The target is a carrier domain-containing protein from Clostridium.

Target sequence: MENDRNNKELIKNEIAEVMDKLFNIQIDEESLDEPLLGKRLKLTARDLVYLYFEIKNIWNINISEESIISGKFHTINSIITLIQEN

Starting binder sequence: MSKEERKKVVKEIAKELLEILIDLKERYKLSFKELIEMTKILMIFLRLAFAEEGIEDEELIEELSEHLFEEARAYIEEHPGEEEEEEEEEQ

In silico complex, binder last:
Amino acid sequence: MENDRNNKELIKNEIAEVMDKLFNIQIDEESLDEPLLGKRLKLTARDLVYLYFEIKNIWNINISEESIISGKFHTINSIITLIQEN
Amino acid sequence: MSKEERKKVVKEIAKELLEILIDLKERYKLSFKELIEMTKILMIFLRLAFAEEGIEDEELIEELSEHLFEEARAYIEEHPGEEEEEEEEEQ
């Protein structure tokens, strides 16, 4: 059961639910490495703040300013990695 | 654009950004400390969004940040009795 907490597929599915809930966006495999702020996903700075807080609440993690600046809160896959590392 | 026109635009944008922060505070029951933390995060995301669009106006970002933090602190000072959380603003 401990391995399920860090299961990449489970985290991805929960993030997909968040994206649907907050932004009405359906995620596919092609979007996992797309920039959240980029042309495909087109999230705004506002959207990222709401996403940031939802992720912190769901997984009870700290996401530092340095993590964001260094590009760790940039794509869905990078966010999965952030969650796995906490 | 003149310096005064730029400052006027910056103030209007910062007001809109503050409205986002207030909505976050209400939606997620944030403390005033968390509101200040979210102000930092919002400005980081805004900077990243500008970079994605090829906008490299560092002075604009800095002016927005300074004004937004002033607005956030003013909001906190105007609502000291509305929070039952830690209010260690003068530490």
């Amino acid at each position: 059961m401990e391995n399920d907490r860090n299961n990449k597929e489970l985290i991805k599915n929960e993030i997909a639910e968040v994206m649907d809930k907050l932004f009405n966006i359906q995620i596919d495999e092609e979007s996992l490495d797309e920039p959240l702020l980029g042309k495909r996903l087109k999230l705004t700075a506002r959207d990222l703040v709401y996403l940031y807080f939802e992720i912190k609440n769901i997984w009870n993690i700290n996401i530092s300013e340095e993590s964001i600046i260094s590009g760790k809160f940039h794509t869905i896959n990078s966010i999965i990695t952030l969650i796995q590392e906490n | 654009m003149s310096k005064e026109e730029r400052k006027k635009v910056v103030k209007e944008i910062a007001k809109e950004l503050l409205e986002i922060l207030i909505d976050l505070k209400e939606r997620y029951k944030l403390s005033f400390k968390e509101l200040i933390e979210m102000t930092k995060i919002l400005m980081i995301f805004l900077r990243l969004a500008f970079a994605e669009e090829g906008i490299e106006d560092e002075e604009l970002i800095e002016e927005l940040s300074e004004h937004l933090f002033e607005e956030a602190r003013a909001y906190i000072e105007e609502h000291p009795g509305e929070e039952e959380e830690e209010e260690e603003e003068e530490q």

All structures and binding outcomes described here are computational predictions, not measurements.

## Candidate 1: positions 20, 28 and 38

The binder gets threonine in place of Ile20, isoleucine in place of Tyr28 and glutamine in place of Met38. On the target, Ile20 touches Arg46, Tyr28 lies against Phe53 and hydrogen-bonds to Glu54, and Met38 meets Tyr52 and Phe53.

This binder is predicted to fall far short of the starting design. Thr20 hydrogen-bonds to the target's Arg46 and reaches Tyr50, but Ile28 loses Glu54, Gln38 loses Tyr52, and the binder's Leu30 leaves Phe53. Thinner coverage of this aromatic patch may outweigh the new bond.

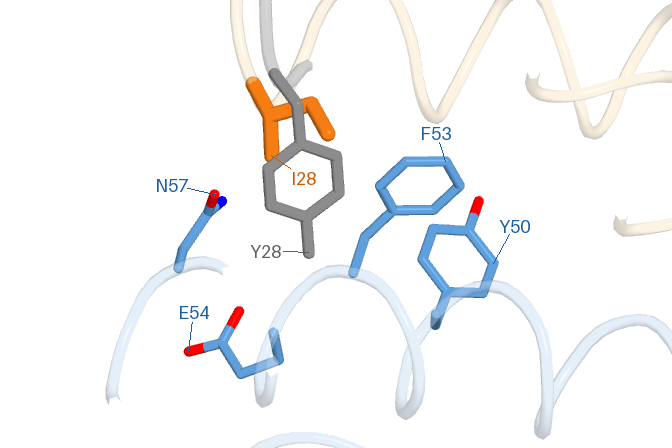
Isoleucine (orange) in place of Tyr28 (gray), with the target's Tyr50, Phe53, Glu54 and Asn57 in blue. Here and below, any dashes link polar atoms that lie close in one sampled model; a bond that most other predictions lack is treated as absent in the text.

## Candidate 2: positions 27, 37 and 44

Next come methionine in place of Arg27, asparagine in place of Glu37 and tyrosine in place of Ile44. Arg27 touches the target's Tyr50, Glu37 sits near the like-charged Glu65, and Ile44 contacts Glu65, Ile68 and Ile69.

The predictions flag a possible affinity loss. Met27 keeps its partner, Asn37 removes the repulsion, and Tyr44 hydrogen-bonds to the backbone of the target's Ile69. However, Tyr44 gives up Glu65, and the binder's Phe45 loses the target's Tyr52, so the larger ring may disturb nearby packing.

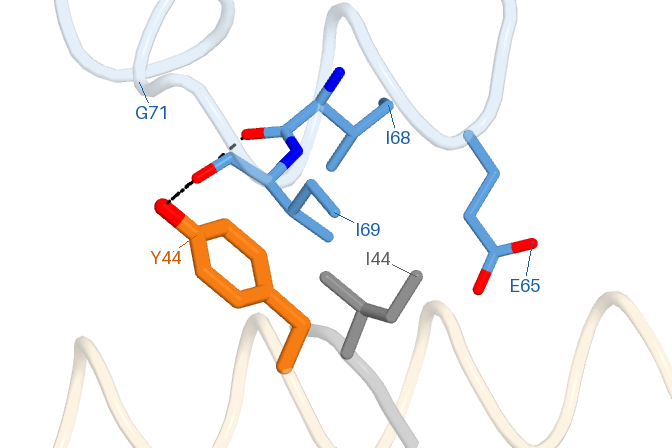
Tyrosine in place of Ile44, beside the target's Glu65, Ile68 and Ile69.

## Candidate 3: positions 45, 46 and 49

This candidate has tyrosine in place of Phe45, isoleucine in place of Leu46 and tryptophan in place of Ala49. Phe45 nestles among the target's Ala45, Leu48, Val49, Tyr52, Ile68 and Phe73. Leu46 touches the target's Ala45, and Ala49 its Leu37.

Here's what the trio does: it sharply lowers predicted affinity. Ile46 keeps its contact and Trp49 adds the target's Thr44 and Ala45, but Tyr45 loses Tyr52 and Phe73. A hydroxyl may be unwelcome in this greasy pocket, or the bulky tryptophan may prop the helix away.

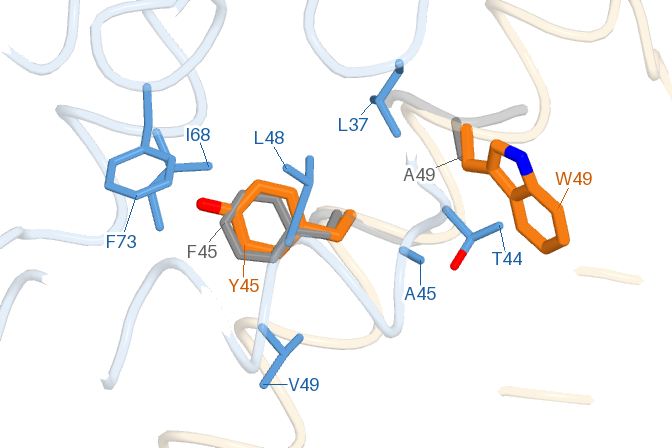
Tyrosine in place of Phe45 and tryptophan in place of Ala49, near the target's Leu37, Ala45, Val49 and Phe73.

## Candidate 4: position 73

The only substitution is tyrosine in place of Arg73, a residue on the binder's third helix with no lasting hold on the target.

Taken on its own, it appears neutral for predicted binding and is not kept. Tyr73 finds no consistent partner either, which probably explains the indifference.

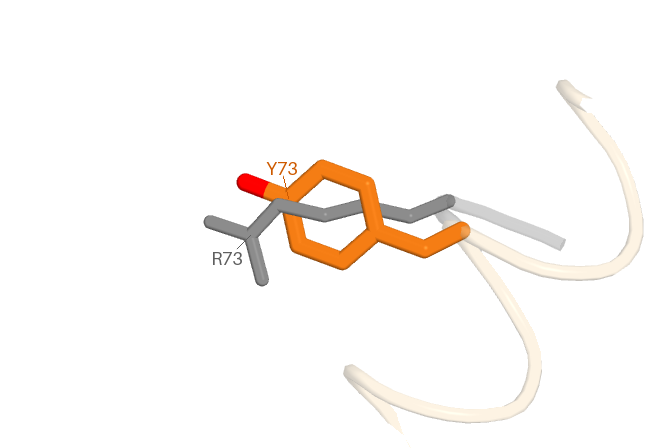
Tyrosine in place of Arg73, with no target residue close enough to show.

## Candidate 5: position 45

Here the binder has leucine in place of Phe45, the ring that fills the target's hydrophobic pocket.

The binder bearing it is predicted to underperform the starting design. Leu45 still touches the target's Ala45, Leu48 and Val49, but not Tyr52, Ile68 or Phe73. Leucine is suitably nonpolar but seems too small to span the pocket.

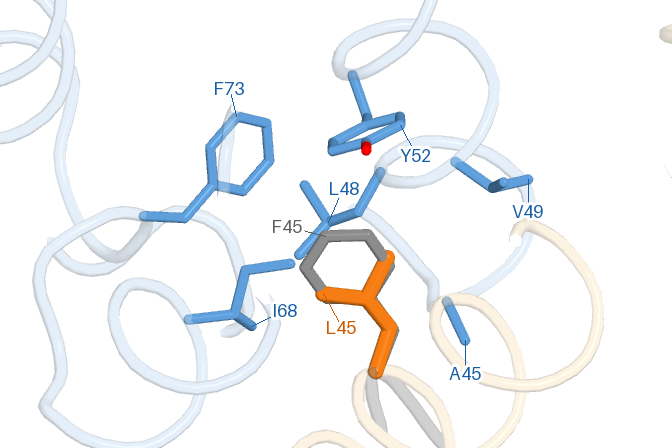
Leucine in place of Phe45, among the target's Ala45, Leu48, Val49, Tyr52, Ile68 and Phe73.

## Candidate 6: positions 23, 38 and 45

Leucine in place of Phe45 returns, with phenylalanine in place of Asp23 and leucine in place of Met38. Asp23 hydrogen-bonds to the target's Tyr50, while Met38 rests against Tyr52 and Phe53.

The computed flag is a possible large affinity loss. Leu45 shows the same gaps as before, Phe23 touches the target's Tyr50 without a hydrogen bond, and Leu38 trades Phe53 for Val49. The drop exceeds that of Leu45 alone, suggesting that at least one added substitution also costs something.

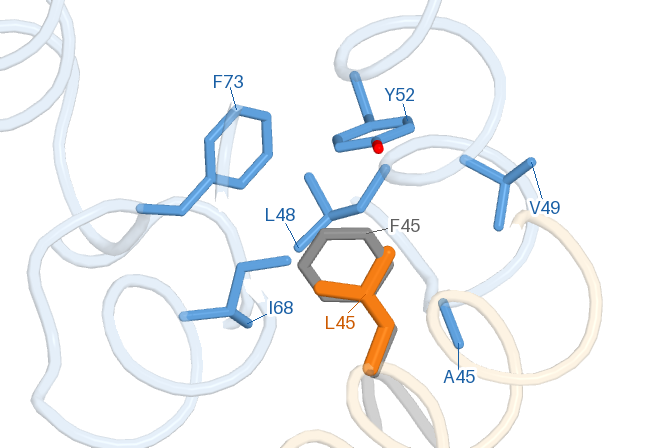
Leucine in place of Phe45, with the target's Val49, Tyr52, Ile68 and Phe73.

## Candidate 7: positions 16, 20 and 40

This candidate combines aspartate in place of Glu16, threonine in place of Ile20 and arginine in place of Lys40. Glu16 has no regular partner, Ile20 touches the target's Arg46, and Lys40 leans against Glu65.

Here's what these do together: they raise predicted affinity, and all three carry forward into a new best design so far. Asp16 forms a salt bridge with the target's Arg46, which Thr20 still touches, and Arg40 forms another with Glu65. Pairing opposite charges on both helices is the likely benefit, though no single substitution can be credited.

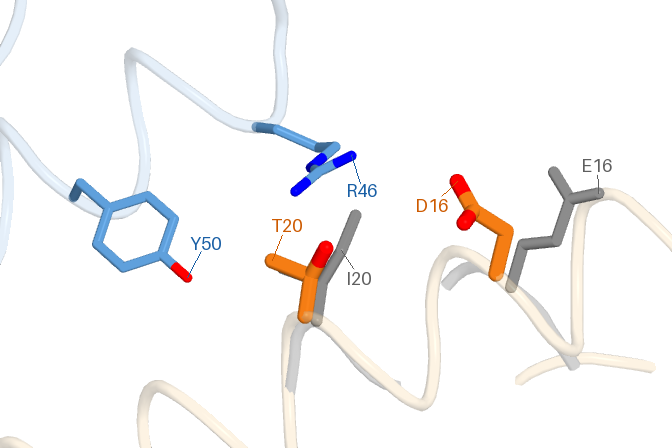
Threonine in place of Ile20 and aspartate in place of Glu16, near the target's Arg46 and Tyr50.

## Candidate 8: positions 46, 49 and 52

The substitutions are arginine in place of Leu46, lysine in place of Ala49 and arginine in place of Glu52. On the target, the original residues touch Ala45, Leu37, and the Leu37–Gly38 loop, respectively.

Taken as a set, they appear to disfavor binding in the predictions. The old contacts survive, Lys49 hydrogen-bonds to the backbone of the target's Leu37 and Leu43, and Arg52 adds Pro35. The contacts don't explain the decline, though clustering positive charges against nonpolar residues could be costly.

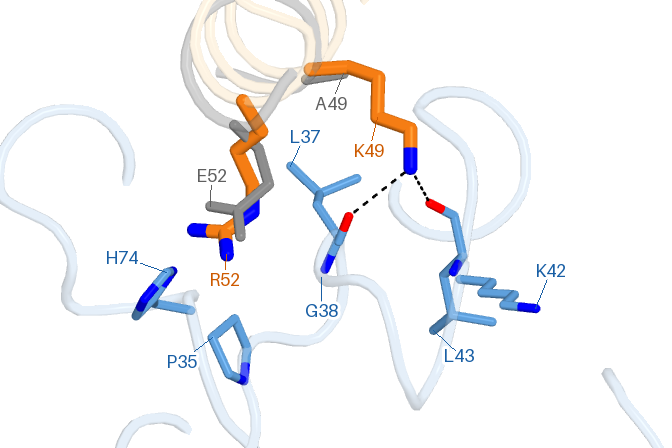
Arginine in place of Glu52 and lysine in place of Ala49, by the target's Pro35, Leu37, Gly38 and Leu43.

## Candidate 9: position 48

This binder has methionine in place of Leu48, which only grazes the target's Leu37 and Ile68.

It is predicted to perform like the best design so far, so leucine stays. Met48 settles against the target's Leu37, but exchanging one nonpolar side chain for another at the rim seems to matter little.

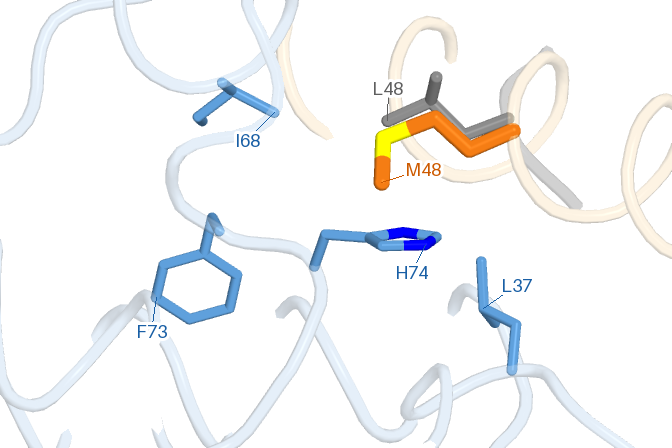
Methionine in place of Leu48, near the target's Leu37, Ile68 and Phe73.

## Candidate 10: positions 20, 27 and 40

Now come glutamate in place of Thr20, glutamine in place of Arg27 and lysine in place of Arg40. Thr20 touches the target's Arg46, Arg27 lies along Tyr50, and Arg40 pairs with Glu65.

The predictions flag a possible drop in affinity. Glu20 gains a salt bridge to the target's Arg46, and the binder's Glu37 a hydrogen bond to Tyr52. But Lys40 and Gln27 hardly reach their partners, the binder's Asp23 loses its bond to Tyr50, and its Ile41 leaves Glu65. The looser hold on Tyr50 and Glu65 probably outweighs the gains.

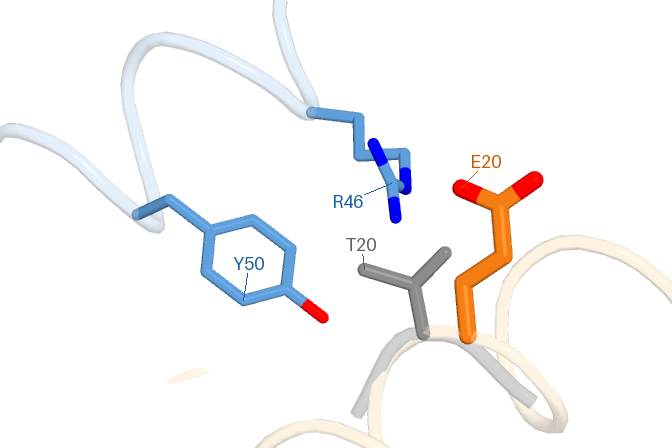
Glutamate in place of Thr20, beside the target's Arg46 and Tyr50.

## Candidate 11: positions 30, 42 and 45

This candidate carries glutamine in place of Leu30, arginine in place of Leu42 and leucine in place of Phe45. Leu30 touches the target's Phe53, Leu42 covers Ala45 and Val49, and Phe45 occupies the pocket.

Here's what the combination does: it lowers predicted affinity substantially. Gln30 disengages, Leu45 retains only the target's Leu48 and Val49, and Arg42 keeps its contacts but also meets the target's Arg46. An underfilled pocket and neighboring positive charges are plausible causes.

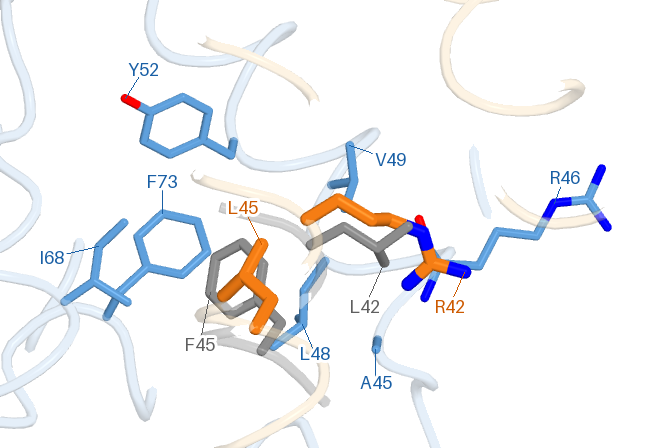
Leucine in place of Phe45 and arginine in place of Leu42, near the target's Ala45, Arg46, Leu48 and Val49.

## Candidate 12: positions 17, 23 and 28

The first helix gets valine in place of Leu17, tyrosine in place of Asp23 and tryptophan in place of Tyr28. On the target, Leu17 touches Arg46, Asp23 hydrogen-bonds to Tyr50, and Tyr28 meets Phe53 and hydrogen-bonds to Glu54.

Together they appear to weaken predicted binding. Val17 loses contact, and the binder's Arg27 leaves the target's Tyr50. Both new rings keep their neighbors, with Trp28 also reaching the target's Asn57, but neither makes the old hydrogen bond. Extra bulk seems a poor substitute for those polar links.

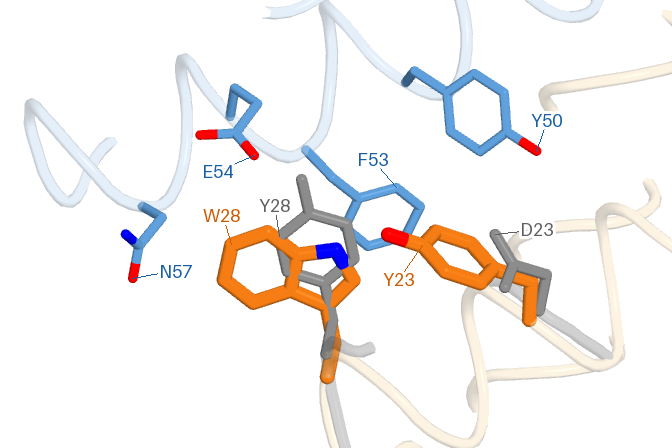
Tryptophan in place of Tyr28 and tyrosine in place of Asp23, with the target's Tyr50, Phe53, Glu54 and Asn57.

## Candidate 13: positions 27, 28 and 44

Here we have methionine in place of Arg27, phenylalanine in place of Tyr28 and phenylalanine in place of Ile44. The originals touch the target's Tyr50, its Phe53 and Glu54, and its Glu65, Ile68 and Ile69, respectively.

This binder is predicted to trail the best design so far. Met27 only brushes the target's Tyr50, and Phe28, lacking a hydroxyl, trades Glu54 for Asn57. Phe44 loses the target's Glu65, which the binder's like-charged Glu37 now approaches. Poorer pairing with both target glutamates may be responsible.

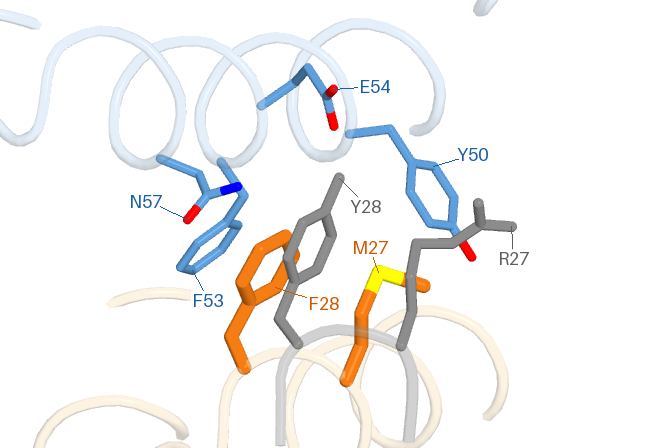
Phenylalanine in place of Tyr28 and methionine in place of Arg27, near the target's Tyr50, Phe53 and Glu54.

## Candidate 14: position 24

The single substitution is phenylalanine in place of Leu24, which rests against the target's Val49 and Tyr50.

The computed flag is a possible affinity loss. Phe24 keeps both contacts and adds the target's Phe53, but the binder's Arg27 loses Tyr50. The ring may crowd this spot enough to displace its neighbor.

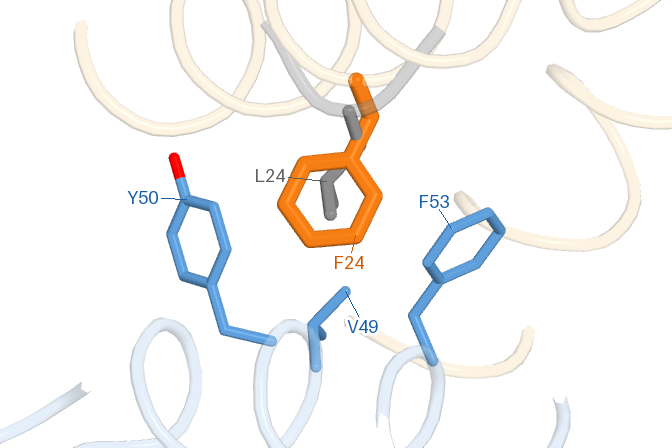
Phenylalanine in place of Leu24, facing the target's Val49, Tyr50 and Phe53.

## Candidate 15: position 24 again

This time it is valine in place of Leu24, facing the same Val49 and Tyr50 on the target.

Here's what valine does: it raises predicted affinity, and joins the best design so far. Val24 touches the target's Val49, Tyr50 and Phe53, just as phenylalanine does, but without costing the binder's Arg27 its contact. A compact side chain may let the helix sit more snugly.

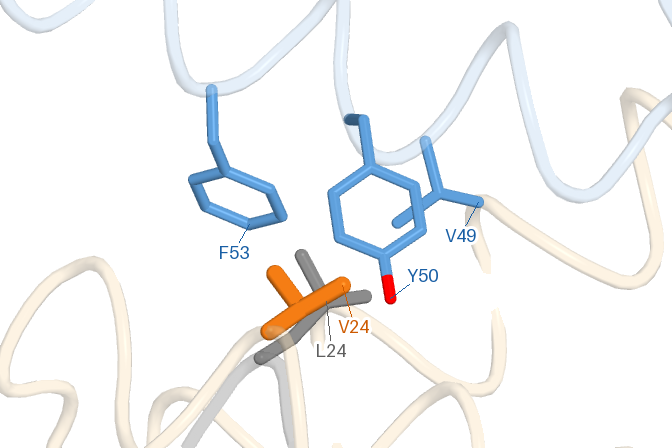
Valine in place of Leu24, facing the target's Val49, Tyr50 and Phe53.

## Candidate 16: positions 42, 90 and 91

This candidate has threonine in place of Leu42 and asparagine in place of both Glu90 and Gln91. Leu42 covers the target's Ala45 and Val49, while the two tail residues make no lasting contact.

Taken together, they appear to disfavor binding in the predictions and are not kept. The tail stays unengaged, Thr42 loses the target's Ala45, and the binder's Val24 loses Val49. Although the binder's Thr20 picks up Val49 and its Met38 gains Tyr52, the small, polar threonine at position 42 is the likeliest culprit.

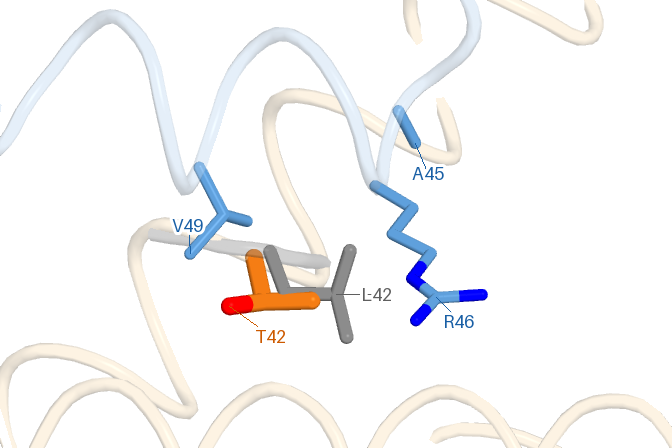
Threonine in place of Leu42, near the target's Ala45, Arg46 and Val49.

## What this target wants

The best design overall is candidate 15, which carries Asp16, Thr20, Val24 and Arg40. It is predicted to bind better than the starting design, with a confidently modelled interface.

Final binder sequence: MSKEERKKVVKEIAKDLLETLIDVKERYKLSFKELIEMTRILMIFLRLAFAEEGIEDEELIEELSEHLFEEARAYIEEHPGEEEEEEEEEQ

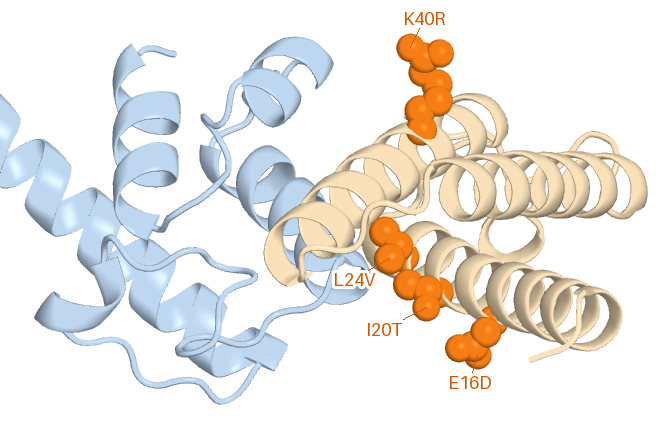
The final complex, with the target in pale blue, the binder in pale orange and the substituted side chains as orange spheres.

The predictions favor a nonpolar core held by the binder's first two helices. Single substitutions give the clearest lessons: position 45 prefers phenylalanine to leucine in the pocket lined by the target's Tyr52, Ile68 and Phe73, and position 24 prefers compact valine to leucine or phenylalanine. The binder's Leu30, Met38, Ile41, Leu42 and Ile44 complete the hydrophobic face.

Around that core, the favored design matches the target's polar groups, though this evidence comes from combined substitutions. The binder's Asp16 pairs with the target's Arg46, supported by Leu17 and Thr20, and its Arg40 pairs with Glu65. Its Asp23 and Arg27 engage the target's Tyr50, and the hydroxyl of its Tyr28 bonds to Glu54.

The predictions discourage shrinking Phe45, putting polar or charged residues into the core, clustering positive charges at positions 46, 49 and 52, and trading hydrogen bonds for larger rings. Extra contacts alone are no guarantee of better predicted binding, especially when a neighbor loses its hold.